The target is an Hpt domain-containing protein from Paracoccus sulfuroxidans.

Target sequence: MIDWARIVELRDEVGEEEFSPLLELFLDEIESVIMRLPHNDADRMWRDLHFLKGCARNLGFRSLGCLCEAGERQCARNPLAGLRIADVLSCYAESKLLLMRDLSRHDLSQPQARPA

Starting minibinder: SLASRILIEYLARALIWGRKFYLRIRRQSGGRLSEAELIASASRVLPFFIPMFLEMAPDEIRAREDADDDDDDDQ

A model of the two together, with the target as the first chain:
């Protein structure tokens, strides 16, 4: 679901101090687009899914990226058989939950300072 | 051209995200960071935003050119 190697690469590219606010910006922008996904405009849906795919891949949300890619292909082939917006939202929510749960296991938030 | 307009639009999005990032860290710093430190921080992430948005452009250019095959964009 999550490409942790990509997330570690992102932190290393931008720097440890920039990583947390950058991650917050990514999540805010992704959420904003998901909340505005058009249901009956295939061209606009394609553009939004294309944007979400790019953001998800660059962030390391592998499953979200795959879902958005499948959705943009469906928009080009059959707009009415489309990706459900609820499925995009559910995939994002699970990805965010796993990200927040496991950040410390990949040394991306803070050192393990106390016994669990 | 169509390709150049799409490319410029993606570059503009990268700059908009750079500004959003700058405003976010300015707000979160609560005055602890100087203007120079804020600009330096935003300058470290902007090189990430640019290629991220530019890699989205080729597929949109191709999709738009394929849609324009009906009316031939080269006229």
């Amino acid at each position: 679901m999550i490409d942790w190697a990509r997330i570690v690469e992102l932190r290393d590219e931008v720097g440890e101090e920039e990583f947390s606010p950058l991650l917050e910006l990514f999540l805010d922008e992704i959420e904003s687009v998901i909340m505005r996904l058009p249901h009956n405009d295939a061209d606009r849906m394609w553009r939004d899914l294309h944007f979400l795919k790019g953001c998800a891949r660059n962030l390391g949300f592998r499953s979200l990226g795959c879902l958005c890619e499948a959705g943009e292909r469906q928009c080009a082939r059959n707009p009415l058989a489309g990706l459900r917006i609820a499925d995009v939202l559910s995939c994002y929510a699970e990805s965010k939950l796993l990200l927040m749960r496991d950040l410390s296991r990949h040394d991306l938030s803070q050192p393990q300072a106390r016994p669990a | 051209s169509l390709a150049s307009r799409i490319l410029i639009e993606y570059l503009a999005r990268a700059l908009i995200w750079g500004r959003k990032f700058y405003l976010r860290i300015r707000r979160q710093s609560g005055g602890r960071l100087s203007e120079a430190e804020l600009i330096a921080s935003a300058s470290r992430v902007l090189p990430f935003f640019i290629p991220m948005f530019l890699e989205m452009a080729p597929d949109e250019i191709r999709a738009r050119e394929d849609a324009d095959d009906d009316d031939d964009d080269d006229q």

Every structure here is a model, and whether a mutation strengthens, weakens or maintains binding is decided by computation, not by experiment.

The first design carries Arg44→Lys in the binder's second helix, and computed binding stays about the same. Arginine lies against the target's Glu18 and forms a salt bridge with it, and lysine does both as well. Either positive side chain seems to serve, and the starting sequence remains the current lead.

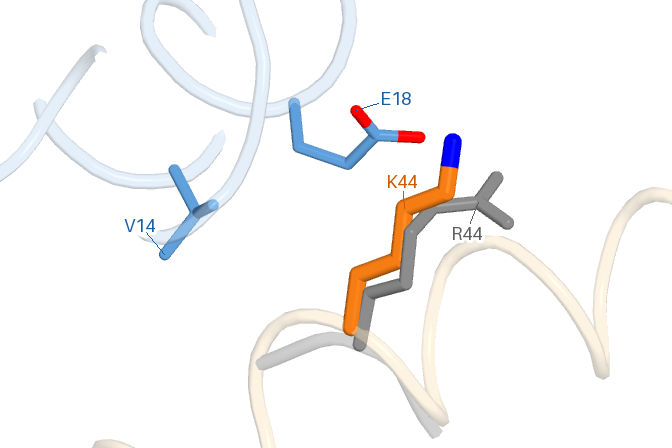
Arg44→Lys near the target's Val14 and Glu18, with the old side chain in gray, the new one in orange and target residues in blue. The close-ups each come from a single predicted structure, whose polar contacts are dashed; the discussion ignores those that don't recur across predictions.

Lys20→Arg, Phe53→Leu and Glu55→Gln come as a set, and the design is predicted to bind far more weakly. On the first helix, Arg20 keeps the salt bridge to the target's Glu29 but no longer packs against it. On the second, Leu53 only grazes the target's Phe51, where phenylalanine sat snugly, and Gln55 loses the hydrogen bond to the target's Asn58. These conservative swaps each loosen a contact, and their costs can't be separated.

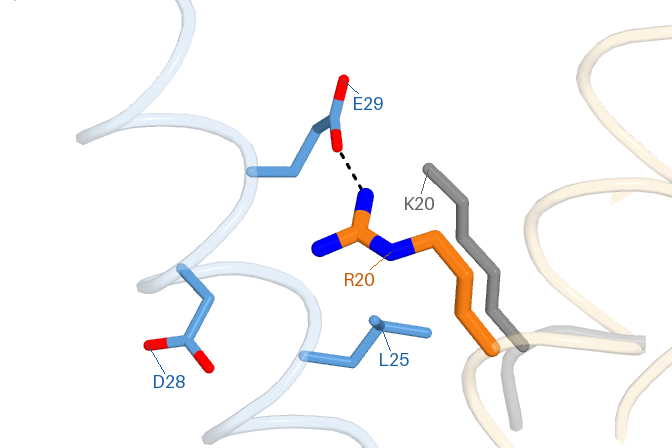
Lys20→Arg beside the target's Leu25, Asp28 and Glu29.

With Pro51→Arg in the second helix, computed binding goes up. Proline has no lasting contact with the target, whereas arginine reaches the target's Glu13 and forms a salt bridge. The new charge pair is a likely reason, and removing a proline may also steady the helix. Nearby, the binder's Phe48 picks up the target's Asn58, while the binder's Glu55 gives up its hydrogen bond to that residue. This design becomes the current lead.

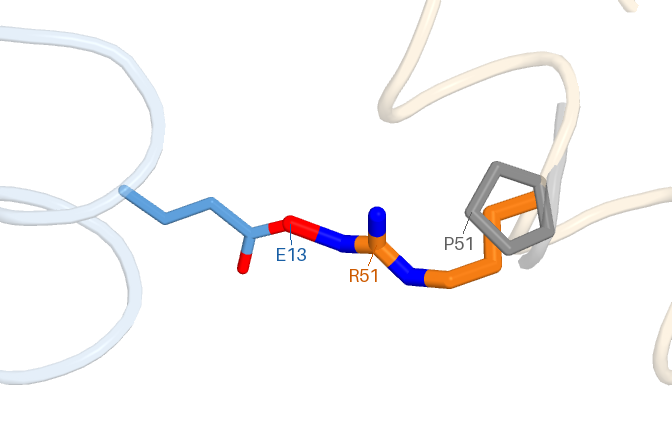
Pro51→Arg and the target's Glu13.

Glu60→Leu, further along the same helix, is expected to reduce affinity. Both side chains rest on the target's Trp46, so the contacts offer no clear explanation. The target's Arg47 is close by and may make this spot more welcoming to an acid.

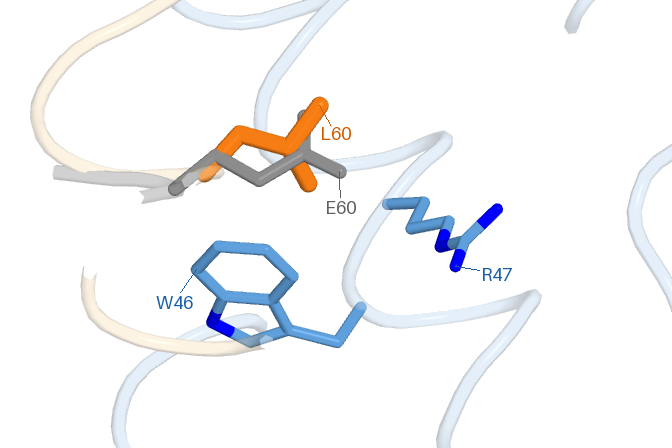
Glu60→Leu next to the target's Trp46 and Arg47.

In the first helix, Arg24→Tyr is predicted to destabilize the complex. Tyrosine still covers the target's Pro21 and Glu24, but it trades salt bridges with the target's Glu24 and Asp28 for a hydrogen bond to Glu24. The binder's Gln28 also loses its own hydrogen bond to that glutamate. The ring may disturb this polar network without giving enough in return.

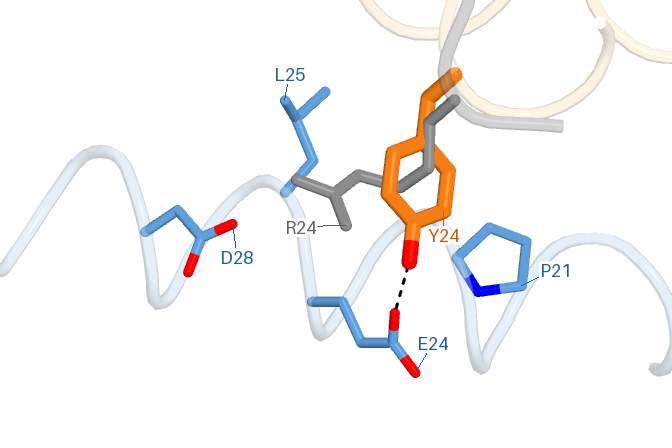
Arg24→Tyr among the target's Pro21, Glu24, Leu25 and Asp28.

The next design combines Ile25→Lys, Phe48→Ala and Glu60→Arg, and computed binding goes down sharply. Phe48 spans the target's Leu10, Val14, Leu22, Phe26 and Asn58, and alanine holds on to none of them. Lys25 exchanges packing on the target's Pro21 for a salt bridge to its Glu18 and a hydrogen bond to the backbone of its Glu17. Arg60 puts a positive charge near the target's Arg47. Emptying a hydrophobic site looks like the biggest cost, though the other mutations could share the blame.

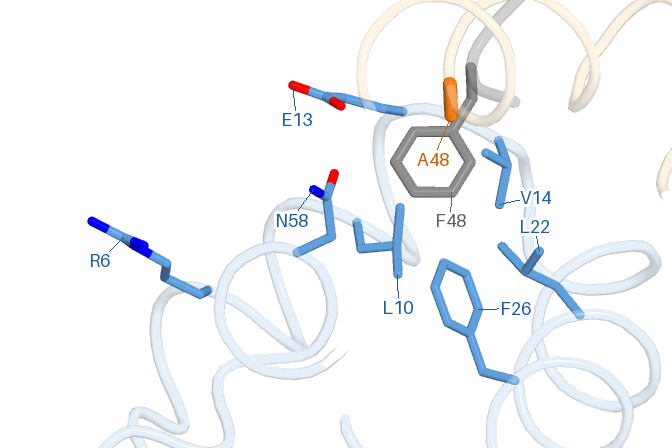
Phe48→Ala, with target residues including Leu10, Val14, Leu22, Phe26 and Asn58.

Arg24→Ile, Gln28→Arg and Arg44→Lys together are expected to enhance affinity. Ile24 gives up the arginine's salt bridges but extends its packing from the target's Pro21 and Glu24 to Leu25. A helical turn away, Arg28 lies across the target's Ser20 and Pro21, hydrogen-bonds to Ser20 and pairs with Glu24, which also gains a salt bridge from the binder's Arg27. Lys44 keeps the pairing with the target's Glu18.

Since Arg44→Lys made little difference alone, the gain probably comes from the first helix, though it can't be assigned to either mutation there. Unlike in the tyrosine design, neighbors take over the charge pairing that position 24 gives up. All three mutations are carried forward in the current lead.

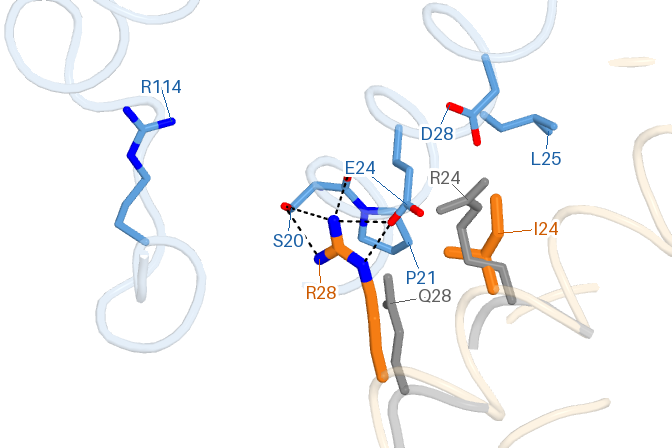
Arg24→Ile and Gln28→Arg facing the target's Ser20, Pro21, Glu24, Leu25 and Asp28.

A design with Arg13→Lys, Trp17→Ala and Glu55→Leu is inferior by the score. In the first helix, Trp17 covers the target's Leu25, Phe26, Glu29, Phe51 and Cys55, while alanine just brushes Leu25. The binder's Arg13 and Glu55 have only glancing contacts to lose, so the missing tryptophan ring is the likeliest cause, although it isn't tested alone.

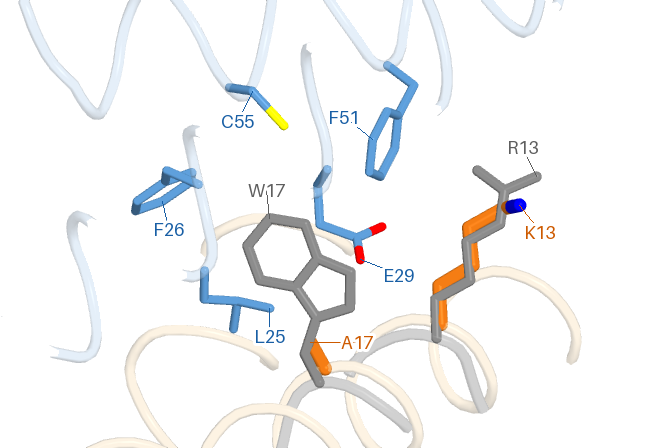
Trp17→Ala and Arg13→Lys near the target's Leu25, Phe26, Glu29, Phe51 and Cys55.

Asp74→Arg reverses a charge in the binder's acidic tail and leaves computed binding essentially unchanged. Neither side chain stays in contact with the target, which is probably why the sign of the charge matters so little.

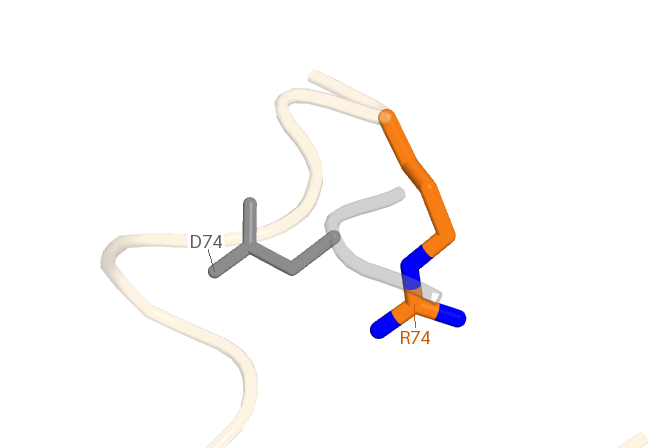
Asp74→Arg, with the old binder laid onto the new pose and no target residue close enough to draw.

Leu33→Lys, in the loop between the helices, is predicted to bind about as tightly as the current lead. Leucine has no settled contact, and lysine only skims the target's Glu17. Opposite charges come near each other but form no salt bridge, and the mutation isn't kept.

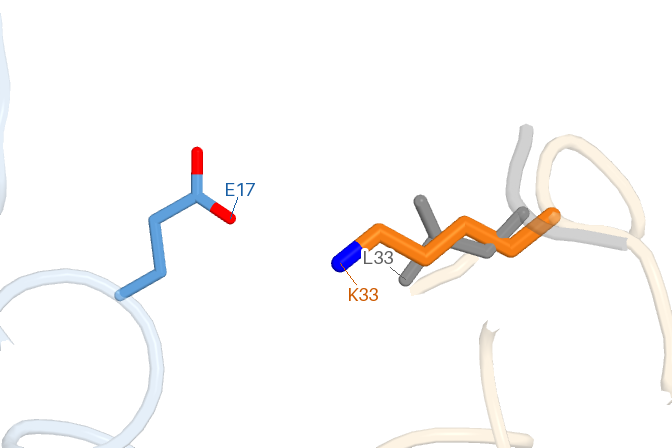
Leu33→Lys and the target's Glu17.

Back in the tail, Asp72→Ser is expected to have little effect on affinity. Like position 74, this one makes no persistent contact with the target before or after the mutation.

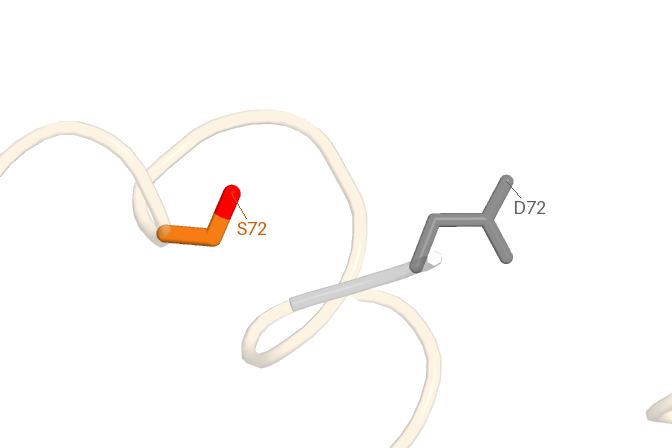
Asp72→Ser, with the old binder superimposed on the new pose and no target residue within drawing range.

Arg13→Phe in the first helix comes out level by the score. The new ring packs against the target's Phe51, which arginine hardly reaches. Other contacts slip, however, including that of the binder's Met56 with the same phenylalanine. The gain may simply be offset, and the current lead stays as it is.

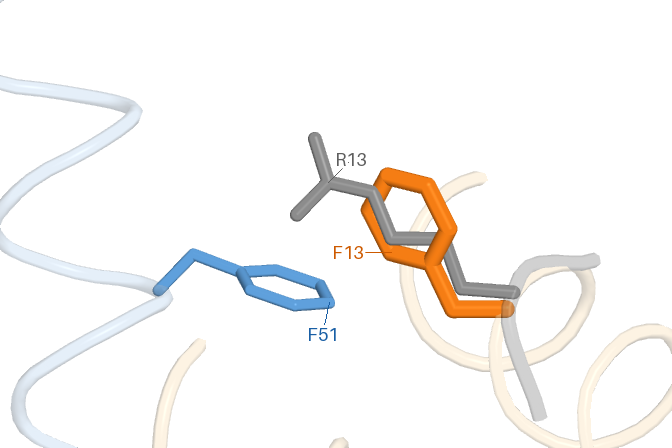
Arg13→Phe beside the target's Phe51.

Met52→Thr, in the second helix, is predicted to destabilize the complex severely. Methionine touches both Phe26 and Asn58 of the target, but threonine keeps only Asn58. The binder's Lys20 also stops packing against the target's Glu29. A long, flexible, nonpolar side chain seems necessary to reach Phe26, and threonine is short, branched and partly polar.

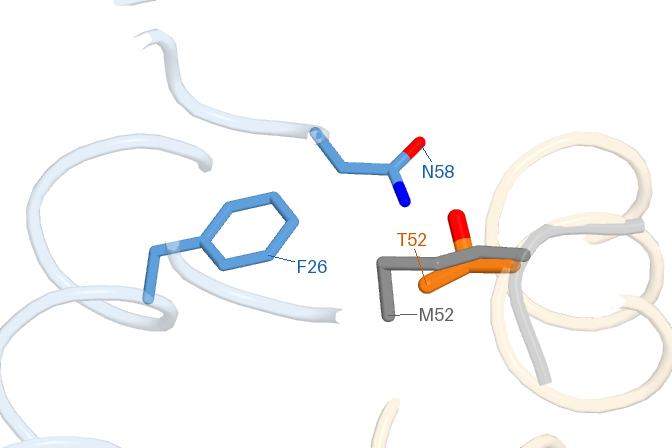
Met52→Thr with the target's Phe26 and Asn58.

When Phe21→Ile, Phe53→Val and Glu55→His are made together, computed binding goes down. In the first helix, Ile21 keeps the target's Pro21 and Leu22 and adds Leu25, but loses Glu18. Val53 falls short of the target's Phe51, and His55 makes no lasting contact. New salt bridges from the binder's Glu9 and Arg13 don't make up the difference. Replacing two aromatic rings with smaller side chains plausibly accounts for the drop, though neither swap is isolated.

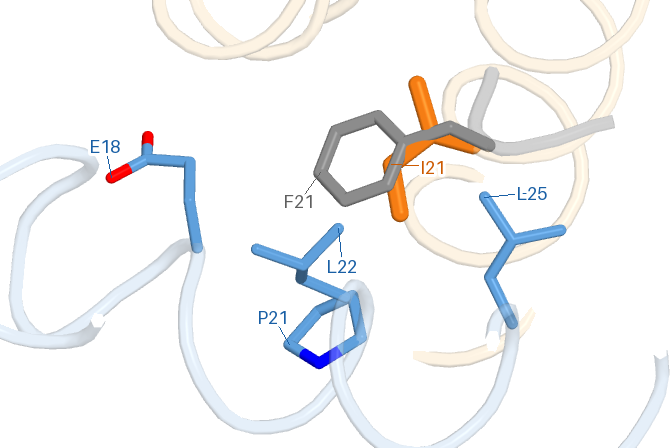
Phe21→Ile among the target's Glu18, Pro21, Leu22 and Leu25.

Leu15→Tyr is predicted to leave the complex about as stable as before. Although it belongs to the first helix, this position doesn't engage the target with either side chain, so the larger ring adds nothing to the interface.

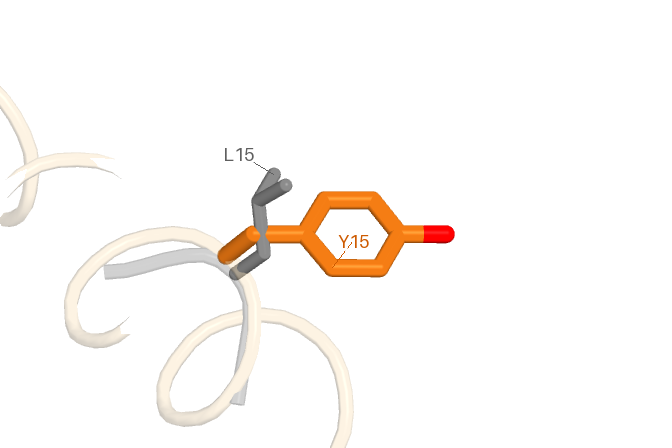
Leu15→Tyr, with no target residue near enough to be shown.

With Asp59→Glu in the second helix, computed binding holds steady. Both acids lie against the target's His50. The longer glutamate forms a salt bridge with the target's Lys53 but also approaches its Glu72, so attraction and repulsion may cancel. Aspartate stays.

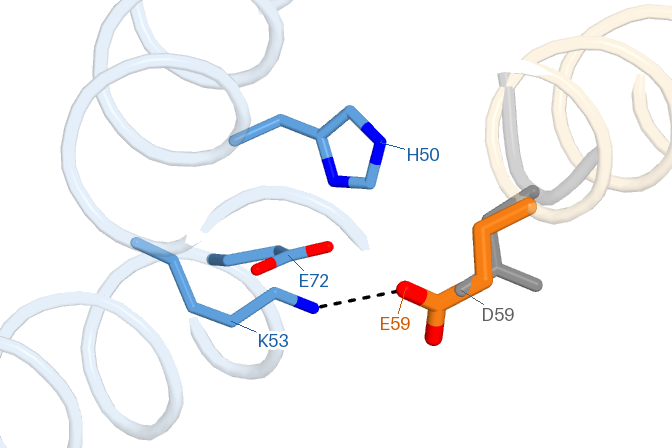
Asp59→Glu near the target's His50, Lys53 and Glu72.

Met56→Lys, also in the second helix, is expected to reduce affinity greatly. Methionine lies over the target's Phe51 and Gly54 and takes part in a backbone hydrogen bond with its His50. Lysine retains only Gly54. The effect spreads along the helix, as the binder's Asp59 and Glu60 lose their packing on the target's His50, Trp46 and Arg47. Lysine has a similar length, but its charge probably fits poorly on this nonpolar surface.

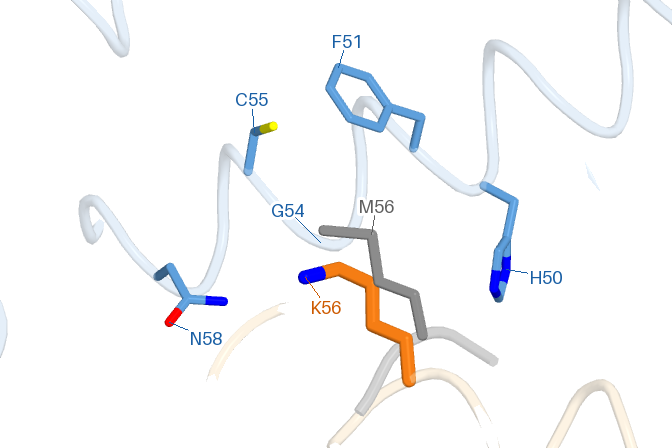
Met56→Lys against the target's His50, Phe51, Gly54, Cys55 and Asn58.

The design with Phe21→His is predicted to bind more weakly. Histidine touches the same target residues, Glu18, Pro21 and Leu22, and even adds a hydrogen bond to the backbone of Glu18. The contacts alone don't explain the drop, but a smaller, more polar ring may be a poorer cover for proline and leucine.

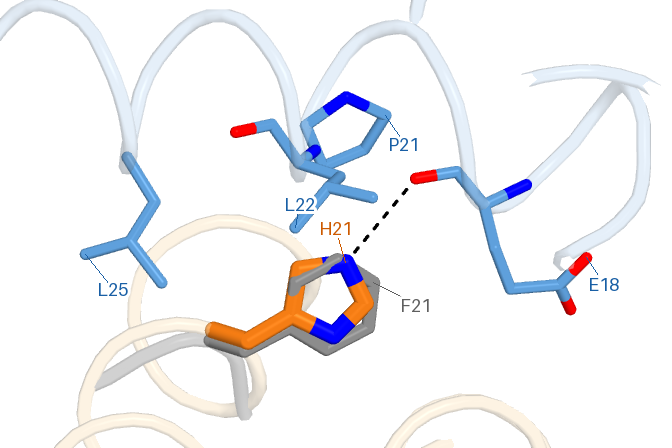
Phe21→His alongside the target's Glu18, Pro21, Leu22 and Leu25.

Phe48→Trp is inferior to the current lead by the score. Tryptophan keeps the contacts with the target's Leu10, Glu13, Val14, Phe26 and Asn58 and adds a hydrogen bond to Glu13, while the binder's Met56 loses touch with the target's Phe51. The bulkier ring may shift the helix a little. Taken with the alanine design, this suggests that phenylalanine is about the size the site prefers.

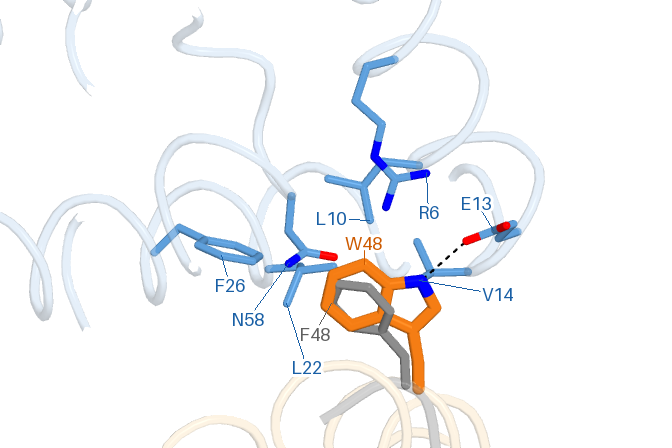
Phe48→Trp, with target residues including Leu10, Glu13, Val14, Phe26 and Asn58.

The best design overall carries Arg24→Ile, Gln28→Arg, Arg44→Lys and Pro51→Arg. It is predicted to bind more tightly than the starting minibinder, and its interface is modelled with confidence.

Final sequence: SLASRILIEYLARALIWGRKFYLIIRRRSGGRLSEAELIASASKVLPFFIRMFLEMAPDEIRAREDADDDDDDDQ

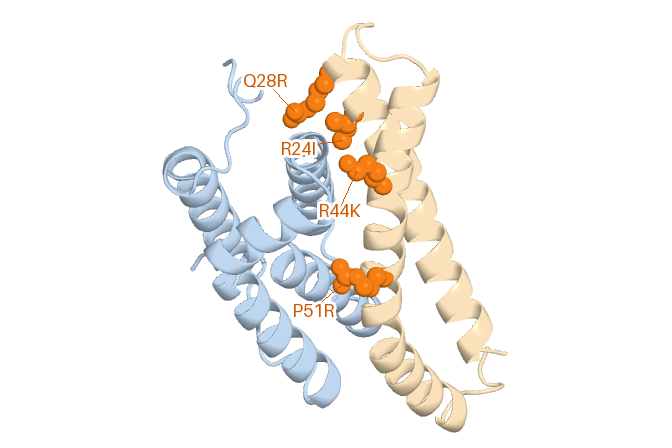
The whole final complex, with the target in pale blue, the binder in pale orange and the side chains that differ from the start as orange spheres.

For this target, the predictions favor a well-fitted hydrophobic center. The clearest evidence comes from single mutations in the binder, which support methionine at 52 to reach the target's Phe26, methionine at 56 over its Phe51 and Gly54, phenylalanine at 21 against its Pro21 and Leu22, and phenylalanine at 48 against its Leu10, Val14 and Phe26. The binder's Trp17 and Phe53 also look worth keeping, though they are only changed alongside other residues.

Around that center, the predictions favor positive side chains that reach the target's glutamates: Arg51 for Glu13, lysine or arginine at 44 for Glu18, Lys20 for Glu29, and Arg28 for Glu24, together with a nonpolar Ile24 beside it. Near the target's Trp46, Arg47 and His50, acids at binder positions 59 and 60 are the choices to retain.

The mutations to avoid are those that shrink the central side chains, make them polar or charged, or enlarge Phe48. An extra hydrogen bond doesn't rescue the substitute rings tried at 21, 24 or 48, and the mutations tried in the loop, the tail and position 15 do little for computed binding.